Scientist: An arginine on a target loop draws hydrogen bonds, a salt bridge and packing from our 87-residue minibinder. The target is the putative N-acetyltransferase YvbK from Gammaproteobacteria.

Target: MTKDALVVEKVSVSSLPRHLLLQADPEEAFIEVYPDDGIGLSARLDGEIVGACVLGGSRHHGELELLNIAVMPALQKRGVGTCLLETAINTAREHSYQHLVLGTGTFGYQLSFYQRHGFRVIEVQRDYFTQHYARPLFENGIQHRDRLWLAFDLSTMLGK

Starting binder: RTLVELLREYAKENGIELEEFENEDEDDDDDDVLYSYTFNVGDKLFVLIDFEGGDDDDDGDPDDNTNLYGENKADADEMREVLLARQ

Computed backbone of the complex, before any changes:
Amino acid sequence: MTKDALVVEKVSVSSLPRHLLLQADPEEAFIEVYPDDGIGLSARLDGEIVGACVLGGSRHHGELELLNIAVMPALQKRGVGTCLLETAINTAREHSYQHLVLGTGTFGYQLSFYQRHGFRVIEVQRDYFTQHYARPLFENGIQHRDRLWLAFDLSTMLGK
Amino acid sequence: RTLVELLREYAKENGIELEEFENEDEDDDDDDVLYSYTFNVGDKLFVLIDFEGGDDDDDGDPDDNTNLYGENKADADEMREVLLARQ
């Protein structure tokens, strides 16, 4: 894959394909309530959307939330997610947020992915997936129950 | 001793069940392996995350590789102190 073929751009949240967002979060009710004033990111390869990210929500002062990050299955682990996440971090920094926050499970690929990119756990949220999802969520045959709340510290402007 | 080793001893002595996960099958460059350990002490829930690879023996910031978390910072700090005091 050439560098010039993958383009990440800011777009409206409503322009992002629903089927792609459902790849990362299968709960349709959450996708339907993404904030209107959120920021969408599209990753395109040769003009085709292959990944998406949704930023929004301001539950505490200085925080931006990564609500969804999705990459088409055939293109996973090829750098698309990294490009989206790095763009999300830069976007949060450009808008002067102090933290970029997100939730993920206590195990799985996404936990490793976020930790490698500098996110650190700040809270454990008991029974989140069993209380807030209509159906049990499984990864590799193991049910997700508790959610980890992670943060990327944007307050260090020197990149530390 | 590592924080994981201290946790295993504490759990054994106190009858605490550790739910252990080896996370993410890597391709052919398994430099880093992430382990997570979920457990309860009384009514408090904790998760220990460990980036154990064996290839980073002196990278200068071990806090980036292993830490203990709880439902709030105070719980996590208290539990971490309990484990570290066992050295």
């Amino acid at each position: 894959m050439t560098k010039d073929a993958l383009v990440v751009e800011k777009v409206s949240v409503s322009s992002l394909p629903r089927h792609l967002l459902l790849q990362a979060d299968p709960e349709e009710a959450f996708i339907e309530v993404y904030p209107d004033d959120g920021i969408g990111l599209s990753a395109r390869l040769d003009g085709e959307i292959v990944g998406a990210c949704v930023l929004g929500g301001s539950r505490h002062h200085g925080e931006l939330e990564l609500l969804n990050i999705a990459v088409m299955p055939a293109l996973q682990k090829r750098g698309v997610g990294t490009c989206l996440l790095e763009t999300a971090i830069n976007t949060a920094r450009e808008h002067s947020y102090q933290h970029l926050v997100l939730g993920t499970g206590t195990f799985g690929y996404q936990l490793s992915f976020y930790q490698r990119h500098g996110f650190r756990v700040i809270e454990v949220q008991r029974d989140y997936f069993t209380q807030h999802y209509a159906r049990p969520l499984f990864e590799n045959g193991i049910q997700h129950r508790d959610r980890l709340w992670l943060a990327f510290d944007l307050s260090t402007m020197l990149g530390k | 001793r590592t924080l994981v080793e201290l946790l295993r001893e504490y759990a054994k002595e106190n009858g605490i069940e550790l739910e252990e996960f080896e996370n993410e099958d890597e391709d052919d460059d398994d430099d880093d392996v992430l382990y997570s350990y979920t457990f309860n002490v009384g009514d408090k829930l904790f998760v220990l995350i460990d980036f154990e690879g064996g290839d980073d023996d002196d990278d200068g910031d071990p806090d980036d590789n292993t830490n203990l978390y709880g439902e709030n910072k105070a719980d996590a700090d208290e539990m971490r102190e309990v484990l570290l005091a066992r050295q």

Colleague: That is Arg126, and the site extends across neighboring strands to a helix. Every structure and binding effect here is a model's prediction, not an experimental result.

Scientist: What does aspartate in place of the binder's Glu71 do?

Colleague: Predicted binding is sharply reduced. This loop glutamate forms a salt bridge with target Arg126. Aspartate keeps the charge with less reach, but the variant has no reliable pose, so the cause is uncertain.

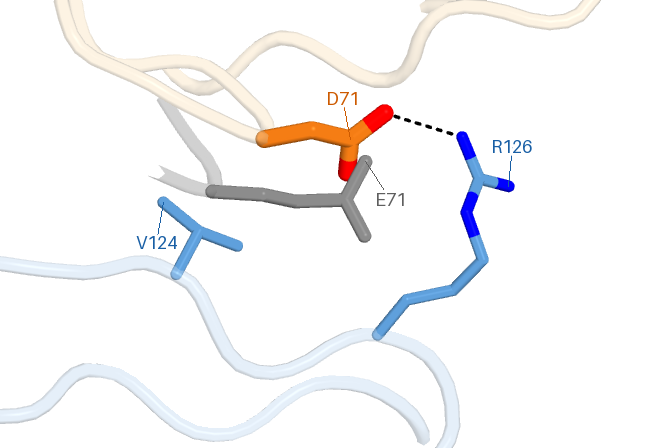
Aspartate in place of Glu71 near Val124 and Arg126, with the old side chain gray, the new one orange and target residues blue. In every panel, a dashed line is a polar contact in that particular model; a bond that most other predictions lack is treated as absent in the text.

Scientist: And alanine in place of Glu24, with phenylalanine in place of Leu45?

Colleague: That is inferior to the start by the score. Glu24, on the first strand, only grazes the target, and alanine makes no lasting contact. Phenylalanine, on the third strand, keeps leucine's target partners Val124, Arg126 and Asp146, but binder Gly70 loses its backbone hydrogen bond to Val124. The ring may crowd that area.

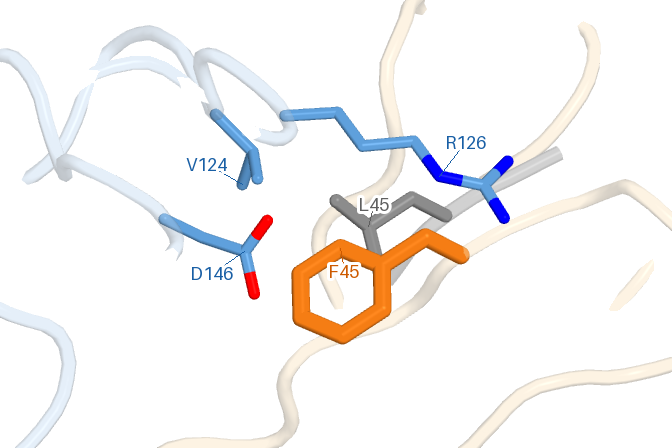
Phenylalanine in place of Leu45, beside Val124, Arg126 and Asp146.

Scientist: How about tryptophan in place of both Asn23 and Leu45?

Colleague: The pair is expected to reduce affinity greatly. Asn23, on the first strand, lies against target Phe107 and Gly108 and hydrogen-bonds to the latter's backbone. The variant cannot be placed confidently, and either bulky ring could be responsible.

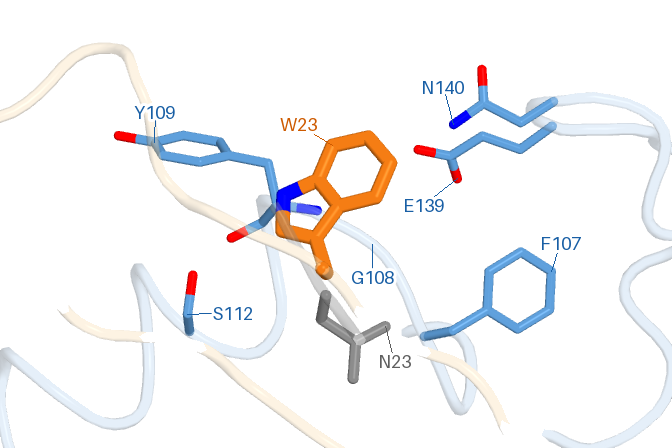
Tryptophan in place of Asn23, near Phe107, Gly108, Tyr109 and Ser112.

Scientist: Tryptophan in place of Gly70?

Colleague: Far inferior by the score. This loop glycine pairs backbone to backbone with target Val124, and with tryptophan no dependable pose emerges. Such a close approach may leave little room for a side chain.

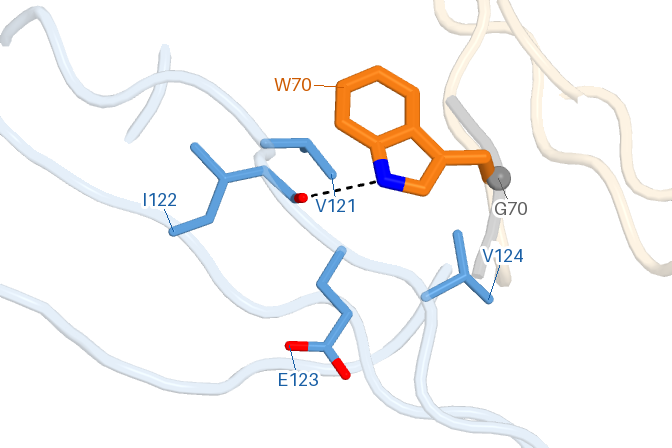
Tryptophan in place of Gly70, beside target residues Val121 to Val124.

Scientist: Take tyrosine in place of Asn23, glutamate in place of Val47 and asparagine in place of Phe51.

Colleague: Predicted binding is greatly reduced, with no trustworthy pose. Val47, on the third strand, rests on target Val124 and Leu148, a greasy setting for a charge. Tyrosine may disturb Asn23's hydrogen bond, while loop residue Phe51 only brushes target Arg116. The effects cannot be separated.

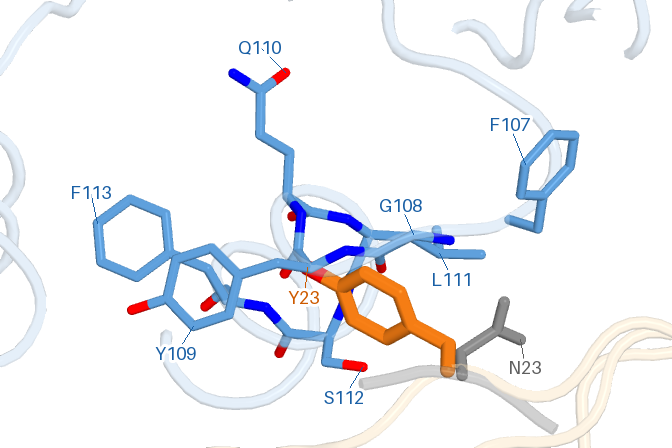
Tyrosine in place of Asn23, overlaid on the earlier pose near Phe107 to Phe113.

Scientist: What about leucine in place of Gly70?

Colleague: It is expected to reduce affinity, though less than tryptophan. Again the pose is uncertain, suggesting that the backbone pairing with Val124 needs glycine's smallness or flexibility. The start remains the best design so far.

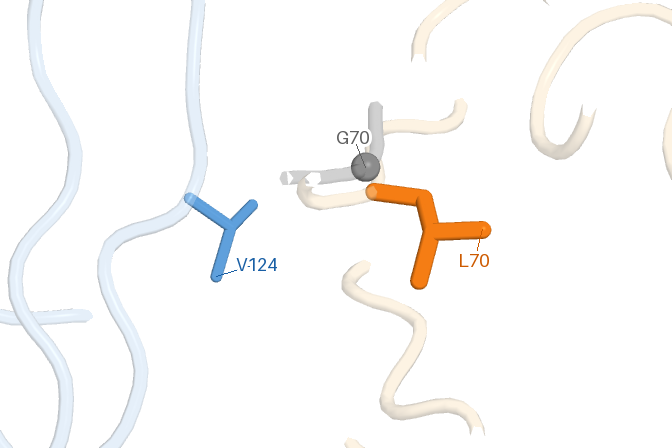
Leucine in place of Gly70, next to Val124.

Scientist: Glutamate in place of Asp28, plus tryptophan in place of Asp32?

Colleague: Predicted binding is improved, and both changes carry forward. Neither aspartate holds a steady contact. Glu28, in a loop, just reaches target Lys77 and Arg78, while Trp32, on the second strand, lies against the helix at Arg116. Aromatic rings pair well with arginine, a plausible source of the gain, though neither change appears alone.

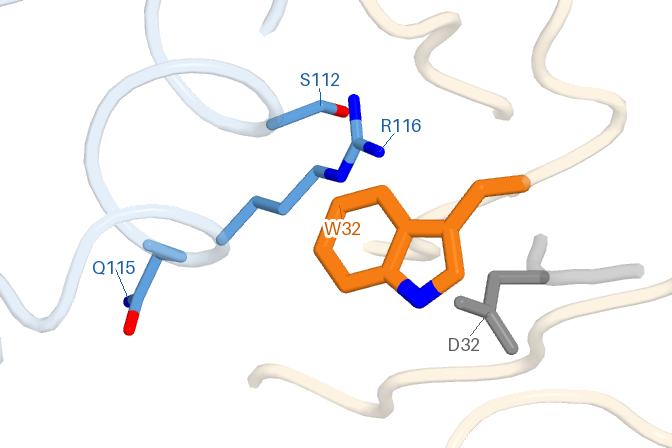
Tryptophan in place of Asp32, near Ser112, Gln115 and Arg116.

Scientist: Now valine in place of Leu45?

Colleague: Superior by the score, making it the best design so far. Valine still meets Val124, Arg126 and Asp146, and its compact, branched shape suits a strand, which may explain the gain. Binder Ile49 slips off target Leu111, and Glu71 loses its salt bridge, so that bridge alone seems not to explain the first round.

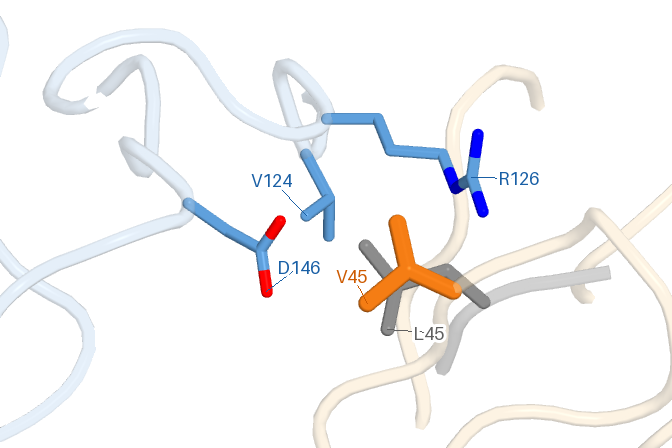
Valine in place of Leu45, against Val124, Arg126 and Asp146.

Scientist: Methionine in place of Phe21, with tryptophan in place of Thr38?

Colleague: Those are expected to reduce affinity steeply, and no convincing pose forms. Phe21, on the first strand, sits against target Phe107 and Ile142. Thr38, on the second, skims Thr106 and Asp146, where tryptophan may not fit.

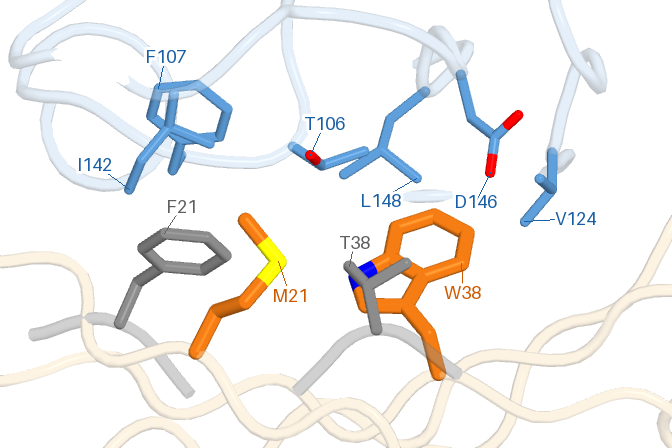
Tryptophan in place of Thr38 and methionine in place of Phe21, near Thr106, Phe107, Ile142 and Asp146.

Scientist: Valine in place of Ser36, and leucine in place of Phe51?

Colleague: By the score, far inferior. Ser36, on the second strand, hydrogen-bonds to the backbone of target Thr106; valine has no hydroxyl and merely leans on it. Phe51 by now rests on target Gln115, a contact leucine loses here. Either loss could matter.

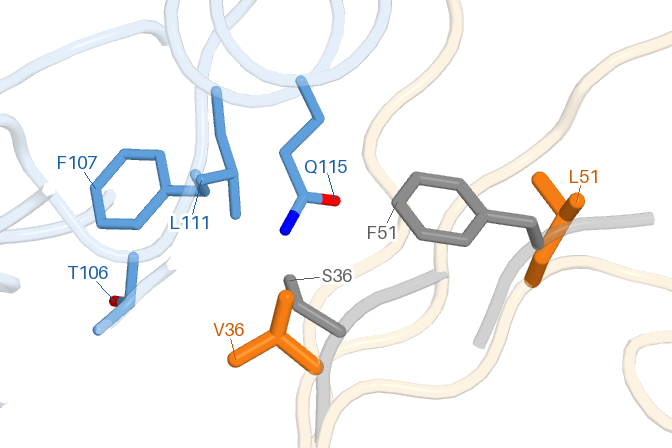
Valine in place of Ser36 and leucine in place of Phe51, near Thr106 and Gln115.

Scientist: Suppose glutamine in place of both Leu34 and Ile49, with leucine in place of Phe51.

Colleague: Predicted binding is heavily reduced. Leu34, on the second strand, covers target Leu111 and Gln115, which glutamine hardly touches. Gln49, on the third, gains a hydrogen bond to Gln115, but Leu51 loses hold of that residue. Polar side chains probably cover this partly hydrophobic helix face poorly.

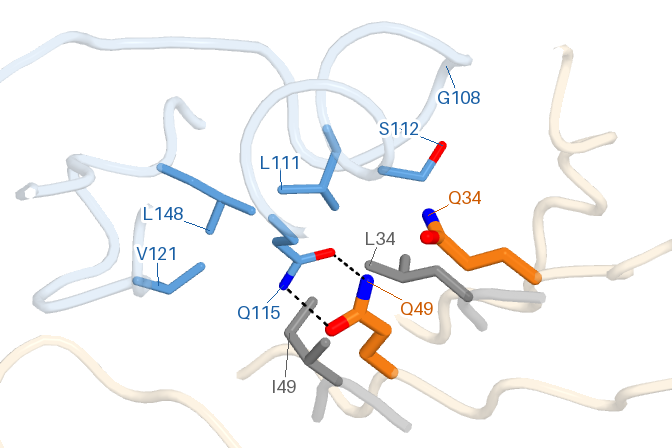
Glutamine in place of Leu34 and Ile49, near Leu111, Ser112 and Gln115.

Scientist: And methionine in place of Phe21, phenylalanine in place of Trp32 and leucine in place of Phe51?

Colleague: That combination is expected to enhance affinity and becomes the best design so far. Met21 keeps Phe107 and Ile142, and Leu51 keeps Gln115. Phe32 adds target Ser112 to tryptophan's Gln115 and Arg116, while the backbones of binder Asp25 and Asp30 gain hydrogen bonds to Arg116. The smaller ring may seat better, though credit is shared. Met21 and Leu51 are tolerable here, shifting suspicion to their earlier companions.

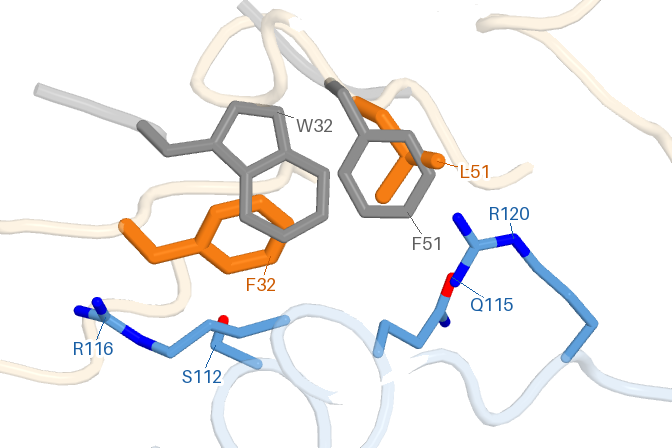
Phenylalanine in place of Trp32 and leucine in place of Phe51, near Ser112, Gln115 and Arg116.

Scientist: Tyrosine in place of both Asp27 and Phe32?

Colleague: Inferior by the score. Loop residue Asp27 scarcely meets the target, whereas tyrosine hydrogen-bonds to Thr82 and lies on Arg116 and His117. But Tyr32 retains only Arg116, those new backbone bonds vanish, and binder Glu26 loses its salt bridge to Lys77. Fresh contacts from binder Asp25 and Asp29 apparently fail to compensate.

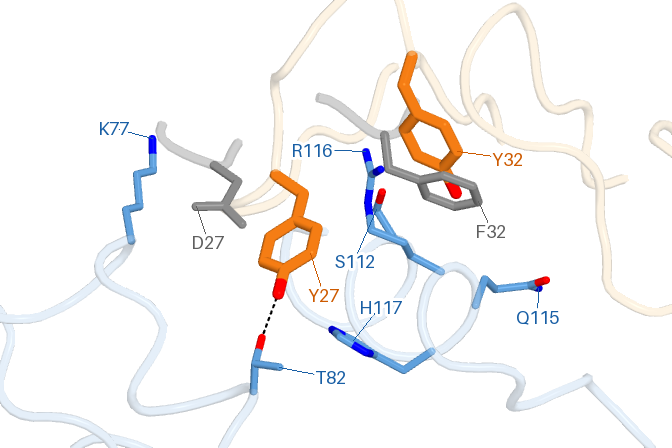
Tyrosine in place of Asp27 and Phe32, near Lys77, Thr82, Arg116 and His117.

Scientist: Glutamine in place of Leu34 and Ile49, with valine in place of Ser36?

Colleague: Predicted binding is reduced by a wide margin. Leu34 and Ile49, which is back in contact, both rest on Leu111, and neither glutamine does. Valine gives up the hydrogen bond to Thr106. Gln49 again bonds to Gln115, seemingly a poor trade.

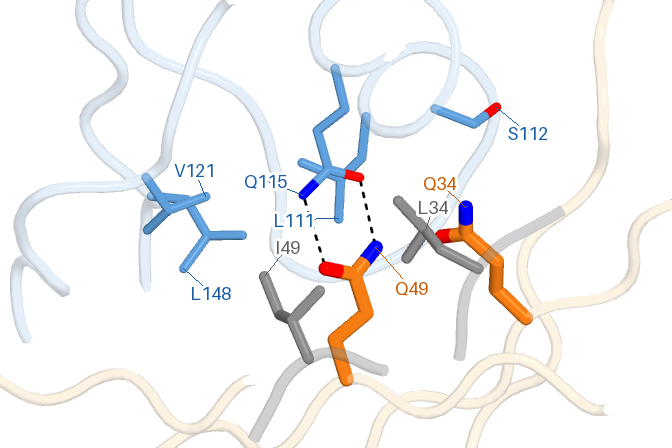
Glutamine in place of Ile49 and Leu34, near Leu111, Ser112 and Gln115.

Scientist: Glutamine in place of Leu34, with tryptophan in place of Thr38?

Colleague: Far inferior by the score, and without a credible pose. Leucine's hold on the helix and threonine's small size near Thr106 go together, so neither change can be singled out.

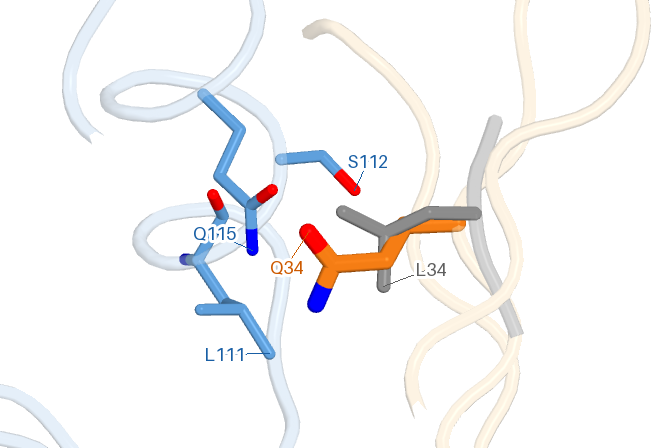
Glutamine in place of Leu34, overlaid on the earlier pose beside Leu111, Ser112 and Gln115.

Scientist: Which design is best overall?

Colleague: The one carrying Met21, Glu28, Phe32, Val45 and Leu51. It is far superior to the start by the score, with a confidently modelled interface.

Final binder: RTLVELLREYAKENGIELEEMENEDEDEDDDFVLYSYTFNVGDKVFVLIDLEGGDDDDDGDPDDNTNLYGENKADADEMREVLLARQ

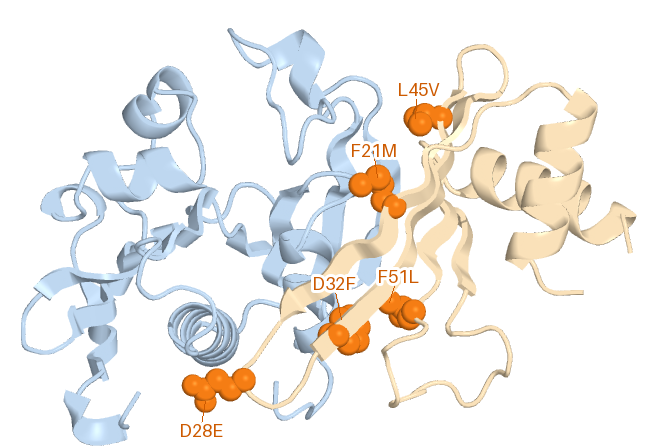
The final complex, with the target pale blue, the binder pale orange and changed side chains as orange spheres.

Scientist: So what does this target want?

Colleague: The predictions favor nonpolar cover on its helix, from binder Phe32, Leu34, Ile49 and Leu51, with acidic Asp25, Glu26 and Asp30 meeting target Arg116 and Lys77. They favor compact valines at binder positions 45 and 47 over Val124, and a hydrophobic residue at 21 against Phe107 and Ile142. Small polar Asn23 and Ser36 bond to the target's backbone, Gly70 pairs with Val124, and Asn40, Asp43 and Glu71 surround Arg126.

They disfavor larger residues at 70 and aspartate at 71. On evidence from combined changes only, they also argue against rings at 23, 38 and 45, tyrosines at 27 and 32, valine at 36, and polar side chains at 34, 47 and 49.